Client: Which surface of the target does this nanobody cover? The target is the bacterial endoribonuclease YoeB.

Target sequence: MSERRAILAPYFVEDLTFWIKNDRKVALRVKRLMDAALRDPFVGEGKPEPLKRLGPNHWSRRITDEHRLVYEVSASAVYFLQGRYHY

Starting nanobody: QVQLVESGGGLVQAGGSLRLSCAASGFKGKIFQLNWFRRAPGKEREFVAAIRFELDRTFYTDSVQGRFTISRDHAKNTVSLQMNSLRPEDTAVYYCAAVQIIDGKLIFYWGQGTRVTVSA

Predicted starting complex, target first:
């Protein structure tokens, strides 16, 4: 019960594929931020911030100036929703 | 074009119930999430409830948890907010908002709002 599962939404899978094909440095950073979110969804790398407009337990971490990792946190899982563009 | 039409607002006594509906039309592409927000007099608009269209996951602000239920009618392409055990502090204009992801950006579309008044 101390470990959350990673659940990847279809939009996120598309974003990850884009980074793997187009910019491996960014893809590796996305993976690192995912690992950090799984360890502690609320604190750590990428300046985690709540995304209140999507509802409770929605968070973002900064991938780059232009891109965010968007995820939802539950007791059992982290749902990775989006990993490209935040504007 | 894109249109969100809210209905179901009105005047109700404390402890009563109302059902709000939001009909979404004219969207190109998938809707990511549909939200209800509310604005009480003199206050900022606040999140109330949402349904994410993938897997129909629901979310509620703490003050309405257990009293409000958001649901989706896939056949009618409508989203409803069942509001039970209403309190005077639930008095507000309630807004339906649809969220799409377009070119990686979260884009919000808003309805005009429906007024809910809960009398003591």
């Amino acid at each position: 019960m101390s470990e959350r599962r990673a659940i990847l939404a279809p939009y996120f899978v598309e974003d990850l594929t884009f980074w793997i094909k187009n910019d491996r440095k960014v893809a590796l950073r996305v993976k690192r931020l995912m690992d950090a979110a799984l360890r502690d969804p609320f604190v750590g790398e990428g300046k985690p911030e709540p995304l209140k407009r999507l509802g409770p337990n929605h968070w973002s971490r900064r991938i780059t100036d232009e891109h965010r990792l968007v995820y939802e946190v539950s007791a059992s899982a982290v749902y990775f929703l989006q990993g490209r563009y935040h504007y | 074009q894109v249109q969100l039409v809210e209905s179901g607002g009105g005047l109700v006594q404390a402890g009563g119930s109302l059902r709000l509906s939001c009909a979404a039309s004219g969207f190109k592409g998938k809707i990511f999430q549909l939200n209800w927000f509310r604005r009480a007099p003199g206050k900022e608009r606040e999140f109330v409830a949402a349904i994410r269209f993938e897997l129909d996951r629901t979310f509620y602000t703490d003050s309405v948890q257990g009293r409000f239920t958001i649901s989706r009618d896939h056949a009618k392409n409508t989203v409803s907010l069942q509001m039970n055990s209403l309190r005077p502090e639930d008095t507000a204009v309630y807004y339906c908002a649809a969220v799409q992801i377009i070119d990686g950006k979260l884009i919000f579309y808003w309805g005009q709002g429906t007024r809910v008044t809960v009398s003591a």

Consultant: It covers a patch of strands flanked by helices and loops, where charged side chains lie among aromatic and aliphatic ones. All structures and binding changes here are computed from modelled interfaces, not measured. Numbering is sequential along each chain, with no antibody scheme. Each step makes one substitution in the incumbent, the best design so far.

Client: Could R57M cost the binder some of its grip on the target?

Consultant: Yes, the predicted grip loosens. In the binder's CDR2, Arg57 forms a salt bridge with target Glu72 and both hydrogen-bonds to and rests against target Tyr79. Methionine lacks the charge and the donors, a likely cause, though the variant cannot be placed reliably.

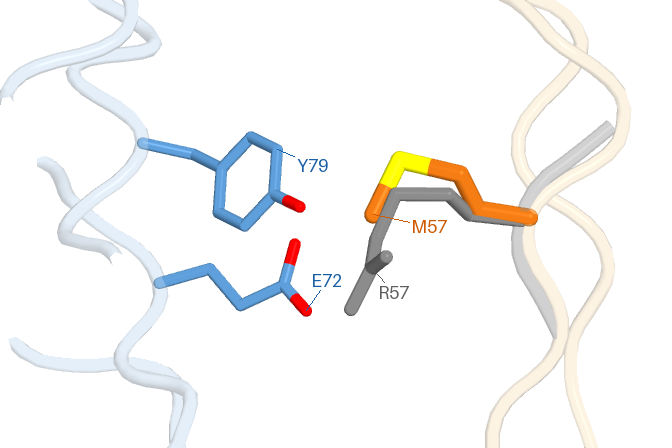
R57M laid onto the earlier pose, with the old side chain gray, the new one orange, and target Glu72 and Tyr79 blue. These views use one predicted model apiece and draw its polar contacts as dashes; the text goes by what most predictions agree on, which may be fewer bonds.

Client: In the model, does R57P tighten or loosen the complex?

Consultant: It loosens the modelled complex, and no dependable pose emerges. Proline cannot reproduce arginine's bonds to target Glu72 and Tyr79, and its ring may also strain CDR2.

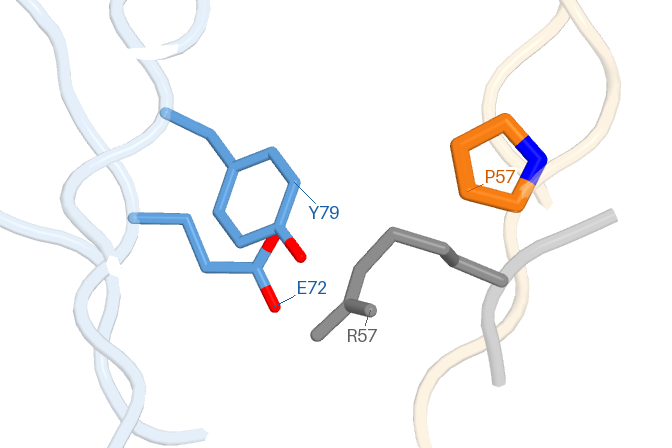
R57P beside target Glu72 and Tyr79.

Client: Would G104E be a step backward for this binder?

Consultant: Yes, predicted binding worsens. Gly104 in CDR3 hydrogen-bonds through its backbone to target Gln82. The loop may have trouble accommodating a side chain here, but the variant's placement is uncertain.

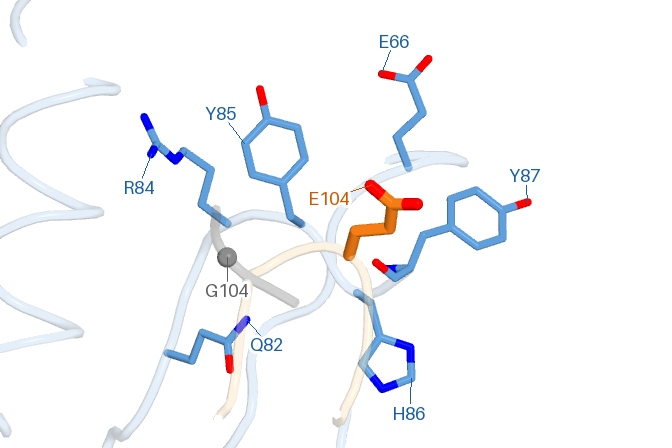
G104E laid onto the earlier pose, near target Gln82, Arg84 and Tyr85.

Client: Could R57N weaken the binder's hold?

Consultant: Yes, the hold is predicted to weaken. Asparagine can hydrogen-bond, but it is short and neutral, so it cannot replace the salt bridge to target Glu72. Without a trustworthy pose, that explanation is an inference.

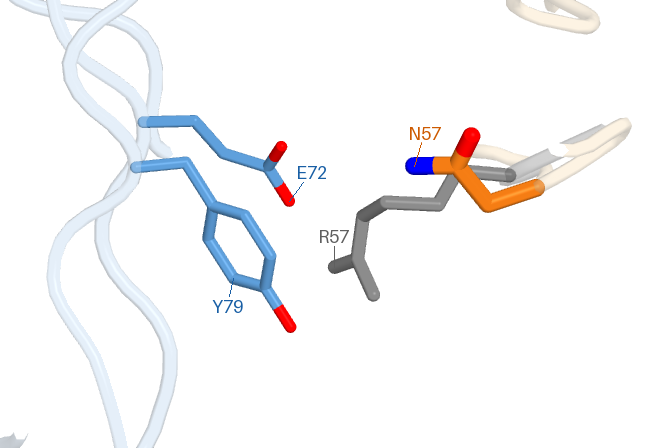
R57N laid onto the earlier pose, with target Glu72 and Tyr79.

Client: Does F108P make the complex tighter or looser?

Consultant: Looser, in the model. Phe108 in CDR3 lies against target Arg53. Proline removes that aromatic face and constrains the backbone; either could matter, and the new contacts are unresolved.

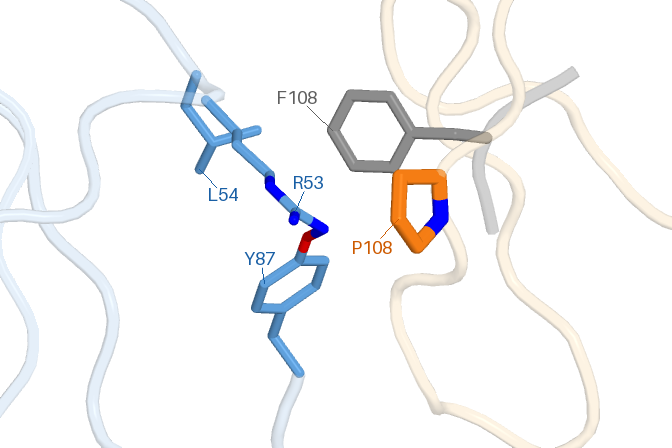
F108P with target Arg53, Leu54 and Tyr87.

Client: Would R52T set the binder back?

Consultant: Yes, computed binding worsens, so the starting design remains the incumbent. Arg52 in CDR2 pairs with target Glu72, hydrogen-bonds to His58, and leans on His58 and Leu81. Threonine is uncharged and probably too short to span them, though its pose is unsettled.

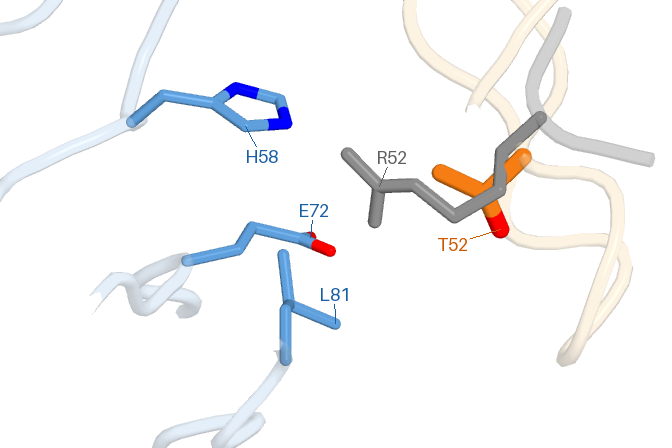
R52T with target His58, Glu72 and Leu81.

Client: Could K30P cost the binder some grip?

Consultant: No, the predicted grip tightens, and K30P is carried forward. Lysine and proline alike only graze target Tyr11 from CDR1, so contacts do not explain the gain. Proline may steady the loop in a useful shape.

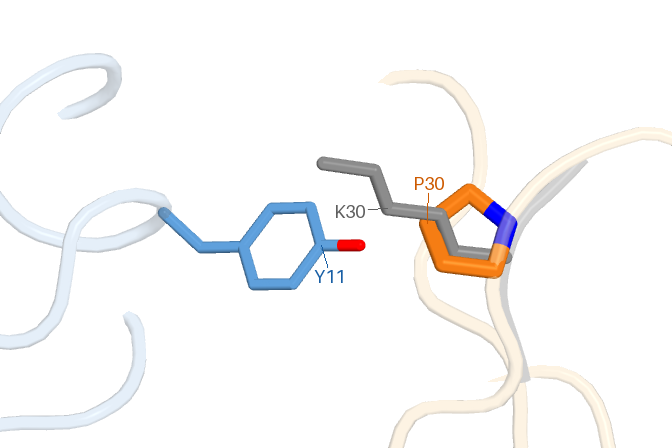
K30P near target Tyr11.

Client: Does L106M tighten or loosen the complex?

Consultant: It tightens the modelled complex and joins K30P in the incumbent. Just before this step, Leu106 in CDR3 touches target Gln82 and Tyr87; methionine touches Leu54 and Gln82. Its flexible, unbranched chain may fit better between the target's helix and strand.

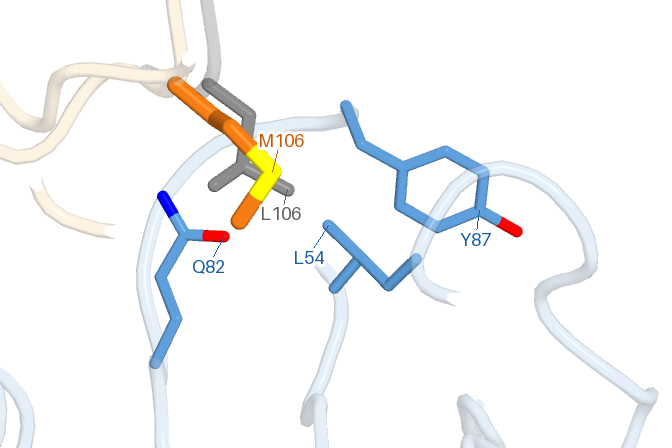
L106M among target Leu54, Gln82 and Tyr87.

Client: Would I101F be a step backward?

Consultant: Yes, binding is expected to worsen. Ile101 in CDR3 sits against target Tyr11. Phenylalanine keeps that contact and adds target Gln82, while binder Val99 reaches target Leu54. The added contacts do not explain the loss; perhaps the ring fits the space less comfortably.

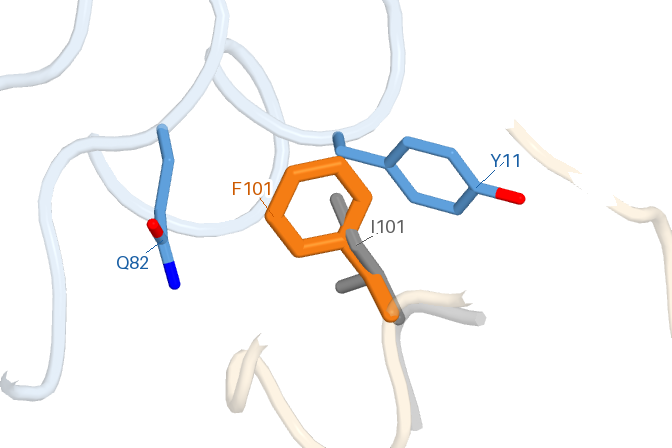
I101F with target Tyr11 and Gln82.

Client: Could F108L loosen the binder's grip?

Consultant: Yes, the computed grip loosens. Phenylalanine rests on target Arg53, whereas leucine finds no lasting contact. Together with the proline result, this suggests a need for an aromatic face, which can lie favorably against arginine's flat, charged end.

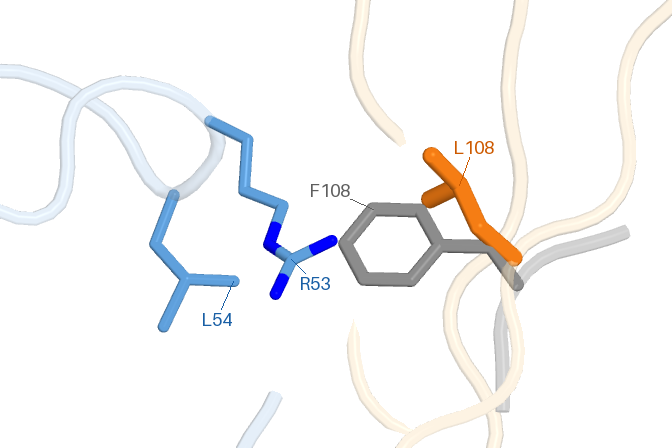
F108L beside target Arg53 and Leu54.

Client: Is the complex tighter or looser with G104V?

Consultant: It is predicted to be looser. The backbone bond to target Gln82 survives, and valine adds contact with target Arg84, so no lost contact accounts for it. As with glutamate, the cost may lie in a loop shape that glycine adopts more easily.

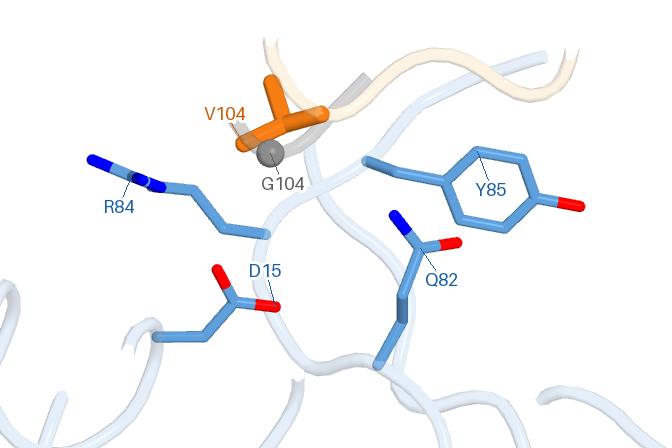
G104V with target Asp15, Gln82, Arg84 and Tyr85.

Client: Would K105M be a setback?

Consultant: No, in the model it is more like standing still, and the incumbent keeps lysine. Both side chains at this CDR3 position lie against target Tyr85. That suggests lysine's hydrocarbon stretch makes the contact and its positive charge is dispensable.

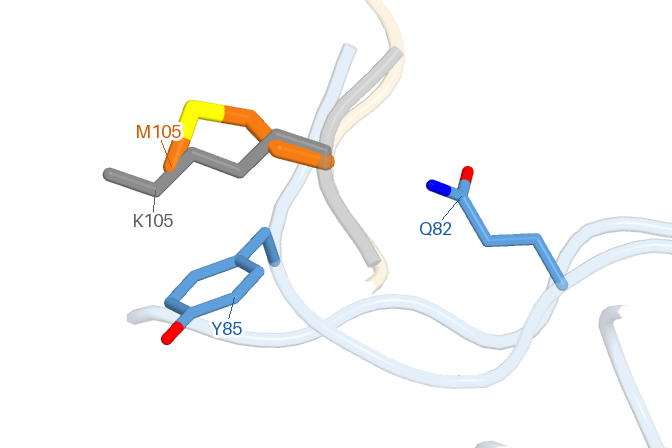
K105M near target Gln82 and Tyr85.

Client: Could I101Y cost the binder some of its hold?

Consultant: Yes, the predicted hold weakens. Tyrosine retains target Tyr11, touches and hydrogen-bonds to Gln82, and bonds to the backbone of Leu81. Yet both aromatic replacements trail isoleucine, which points to bulk or shape. New hydrogen bonds may also do little more than replace bonds to water.

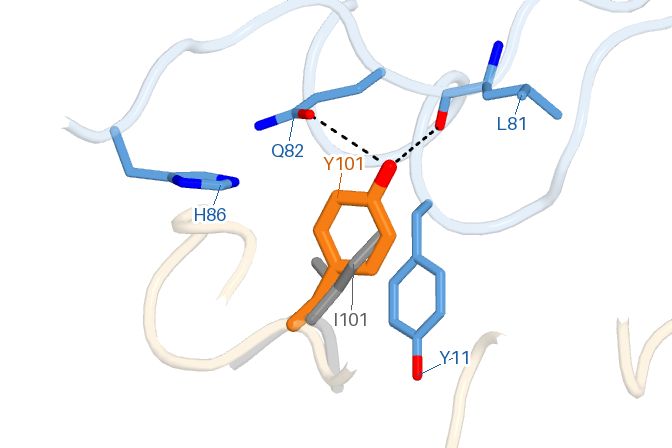
I101Y with target Tyr11, Leu81 and Gln82.

Client: Does G104P tighten or loosen the complex?

Consultant: It loosens the modelled complex greatly. Proline keeps the backbone bond to target Gln82 and meets target Tyr85, which binder Lys105 no longer touches. Binder Asp103 gains a salt bridge with target Arg84 but approaches the like-charged target Asp15. A reshaped loop and that repulsion plausibly add to the cost of losing glycine.

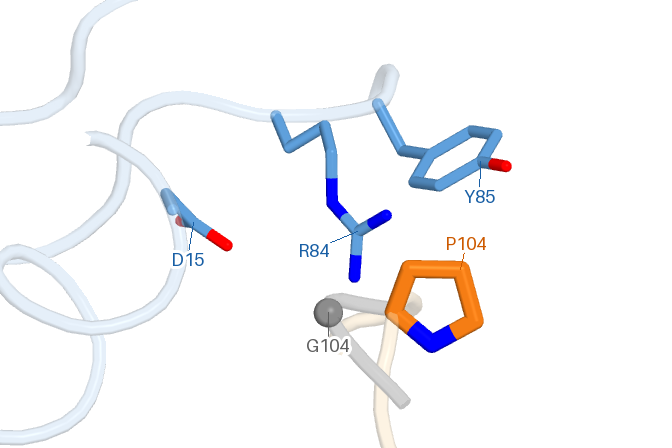
G104P with target Asp15, Arg84 and Tyr85.

Client: Would R52Y be a step backward?

Consultant: Yes, predicted binding is far worse. Tyrosine still touches target Leu81 but loses the hydrogen bond to His58 and the salt bridge to Glu72. Binder Glu54 and Leu55 pick up target Tyr11 and Tyr79, respectively, without making up the loss. As with threonine, arginine's polar bonds seem to be what is missing.

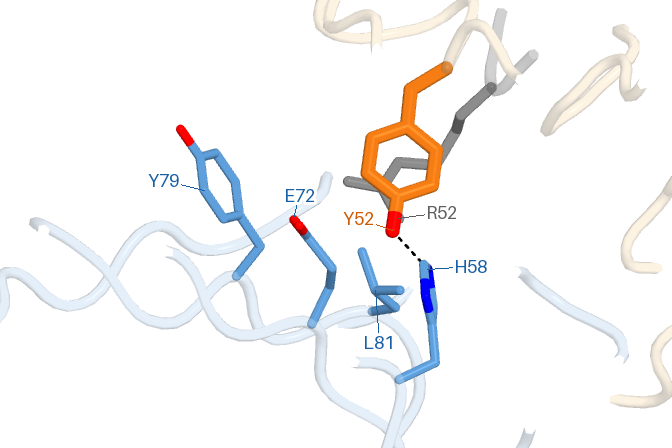
R52Y among target His58, Glu72, Tyr79 and Leu81.

Client: Could K105E cost the binder some grip?

Consultant: Yes, the computed grip loosens sharply. Glutamate gives up target Tyr85 and only brushes Gln82. Since neutral methionine is tolerated, the likely trouble is the new negative charge, the lost packing, or both.

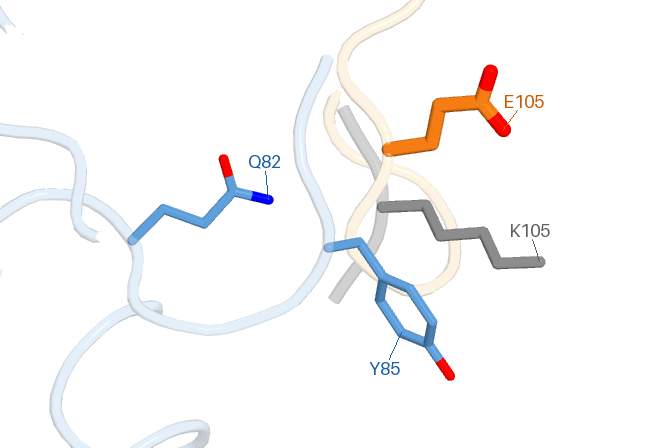
K105E near target Gln82 and Tyr85.

Client: Does R57Y leave the complex tighter or looser?

Consultant: Looser, by prediction. Tyrosine touches and hydrogen-bonds to target Glu72, but the salt bridge and the contacts with target Tyr79 disappear. Target Leu54 trades binder Phe47 for Val99 and Phe108, and binder Phe59 leaves target Glu72. Every replacement tried at position 57 removes the positive charge, plausibly their shared weakness.

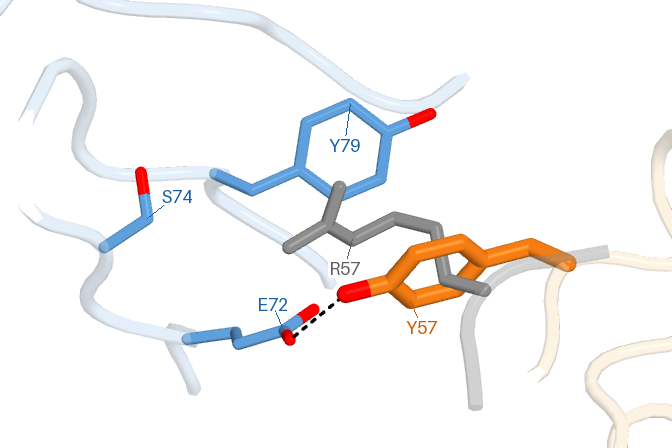
R57Y with target Glu72, Ser74 and Tyr79.

Client: Would M106F set the binder back?

Consultant: No, predicted binding is about level, so methionine stays. Phenylalanine keeps target Leu54 and exchanges Gln82 for Val70 and Tyr87. Binder Phe32, Arg52 and Glu54 each gain packing, while binder Phe37, Phe47 and Lys105 lose some. The changes may simply cancel.

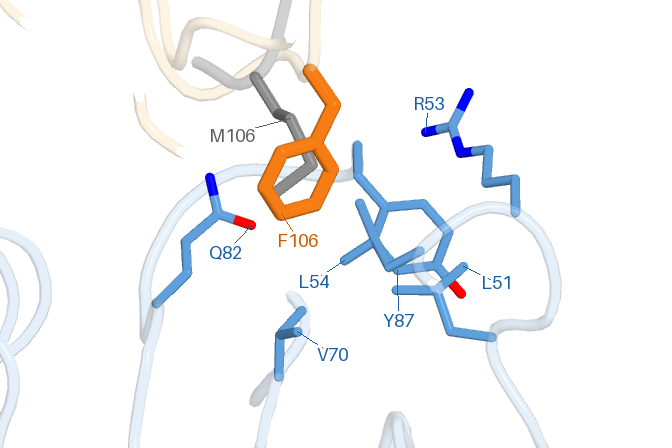
M106F among target Leu54, Val70, Gln82 and Tyr87.

Client: Could F108W weaken the binder's grip?

Consultant: No, the predicted grip tightens, and F108W enters the incumbent. Tryptophan keeps target Arg53 and extends to Leu54, while binder Met106 gains target Tyr87. The larger ring system probably preserves the aromatic face that leucine and proline lack while covering more of the helix.

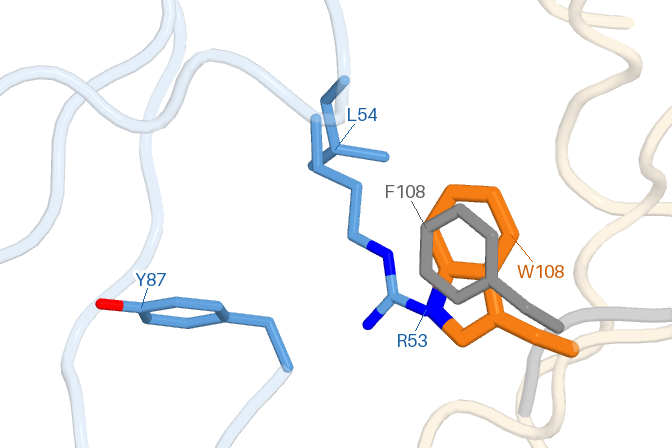
F108W with target Arg53, Leu54 and Tyr87.

Client: Which design comes out best overall?

Consultant: The one carrying K30P, L106M and F108W. It is predicted to bind far better than the start, with a confidently modelled interface.

Final sequence: QVQLVESGGGLVQAGGSLRLSCAASGFKGPIFQLNWFRRAPGKEREFVAAIRFELDRTFYTDSVQGRFTISRDHAKNTVSLQMNSLRPEDTAVYYCAAVQIIDGKMIWYWGQGTRVTVSA

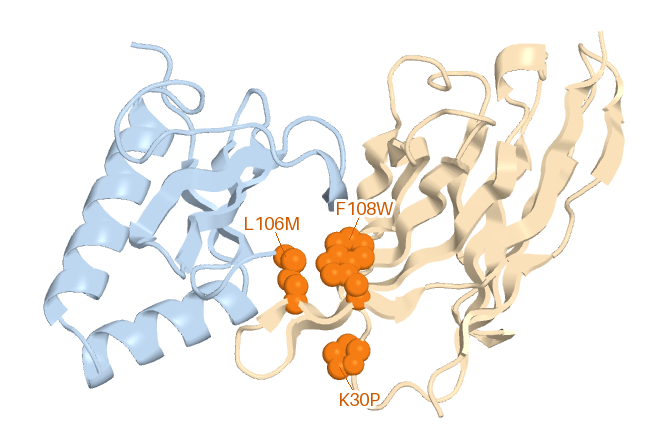
The whole final complex, with the target pale blue, the binder pale orange and the side chains changed by K30P, L106M and F108W as orange spheres.

Client: What does this target want from a binder?

Consultant: The predictions favor arginines at binder positions 52 and 57, both paired with target Glu72. Over target Arg53 and Leu54, they favor a broad aromatic at binder position 108, with tryptophan the best tried. Elsewhere in the binder, methionine or phenylalanine suits 106, isoleucine suits 101, and glycine suits 104. Lysine or methionine at 105 supplies a long chain for target Tyr85, and proline at 30 helps, perhaps through loop shape.

Binder Phe32, Phe37, Phe47 and Phe59 provide further packing, and Gln33 and Asn35 bond to the target's backbone, though no step tests them.

The predictions argue against replacing either arginine, putting aromatics at 101, losing the aromatic ring at 108, placing glutamate at 105, or giving 104 a side chain, especially proline. At 101 and 104, they favor the smaller residue even when a larger one touches more of the target.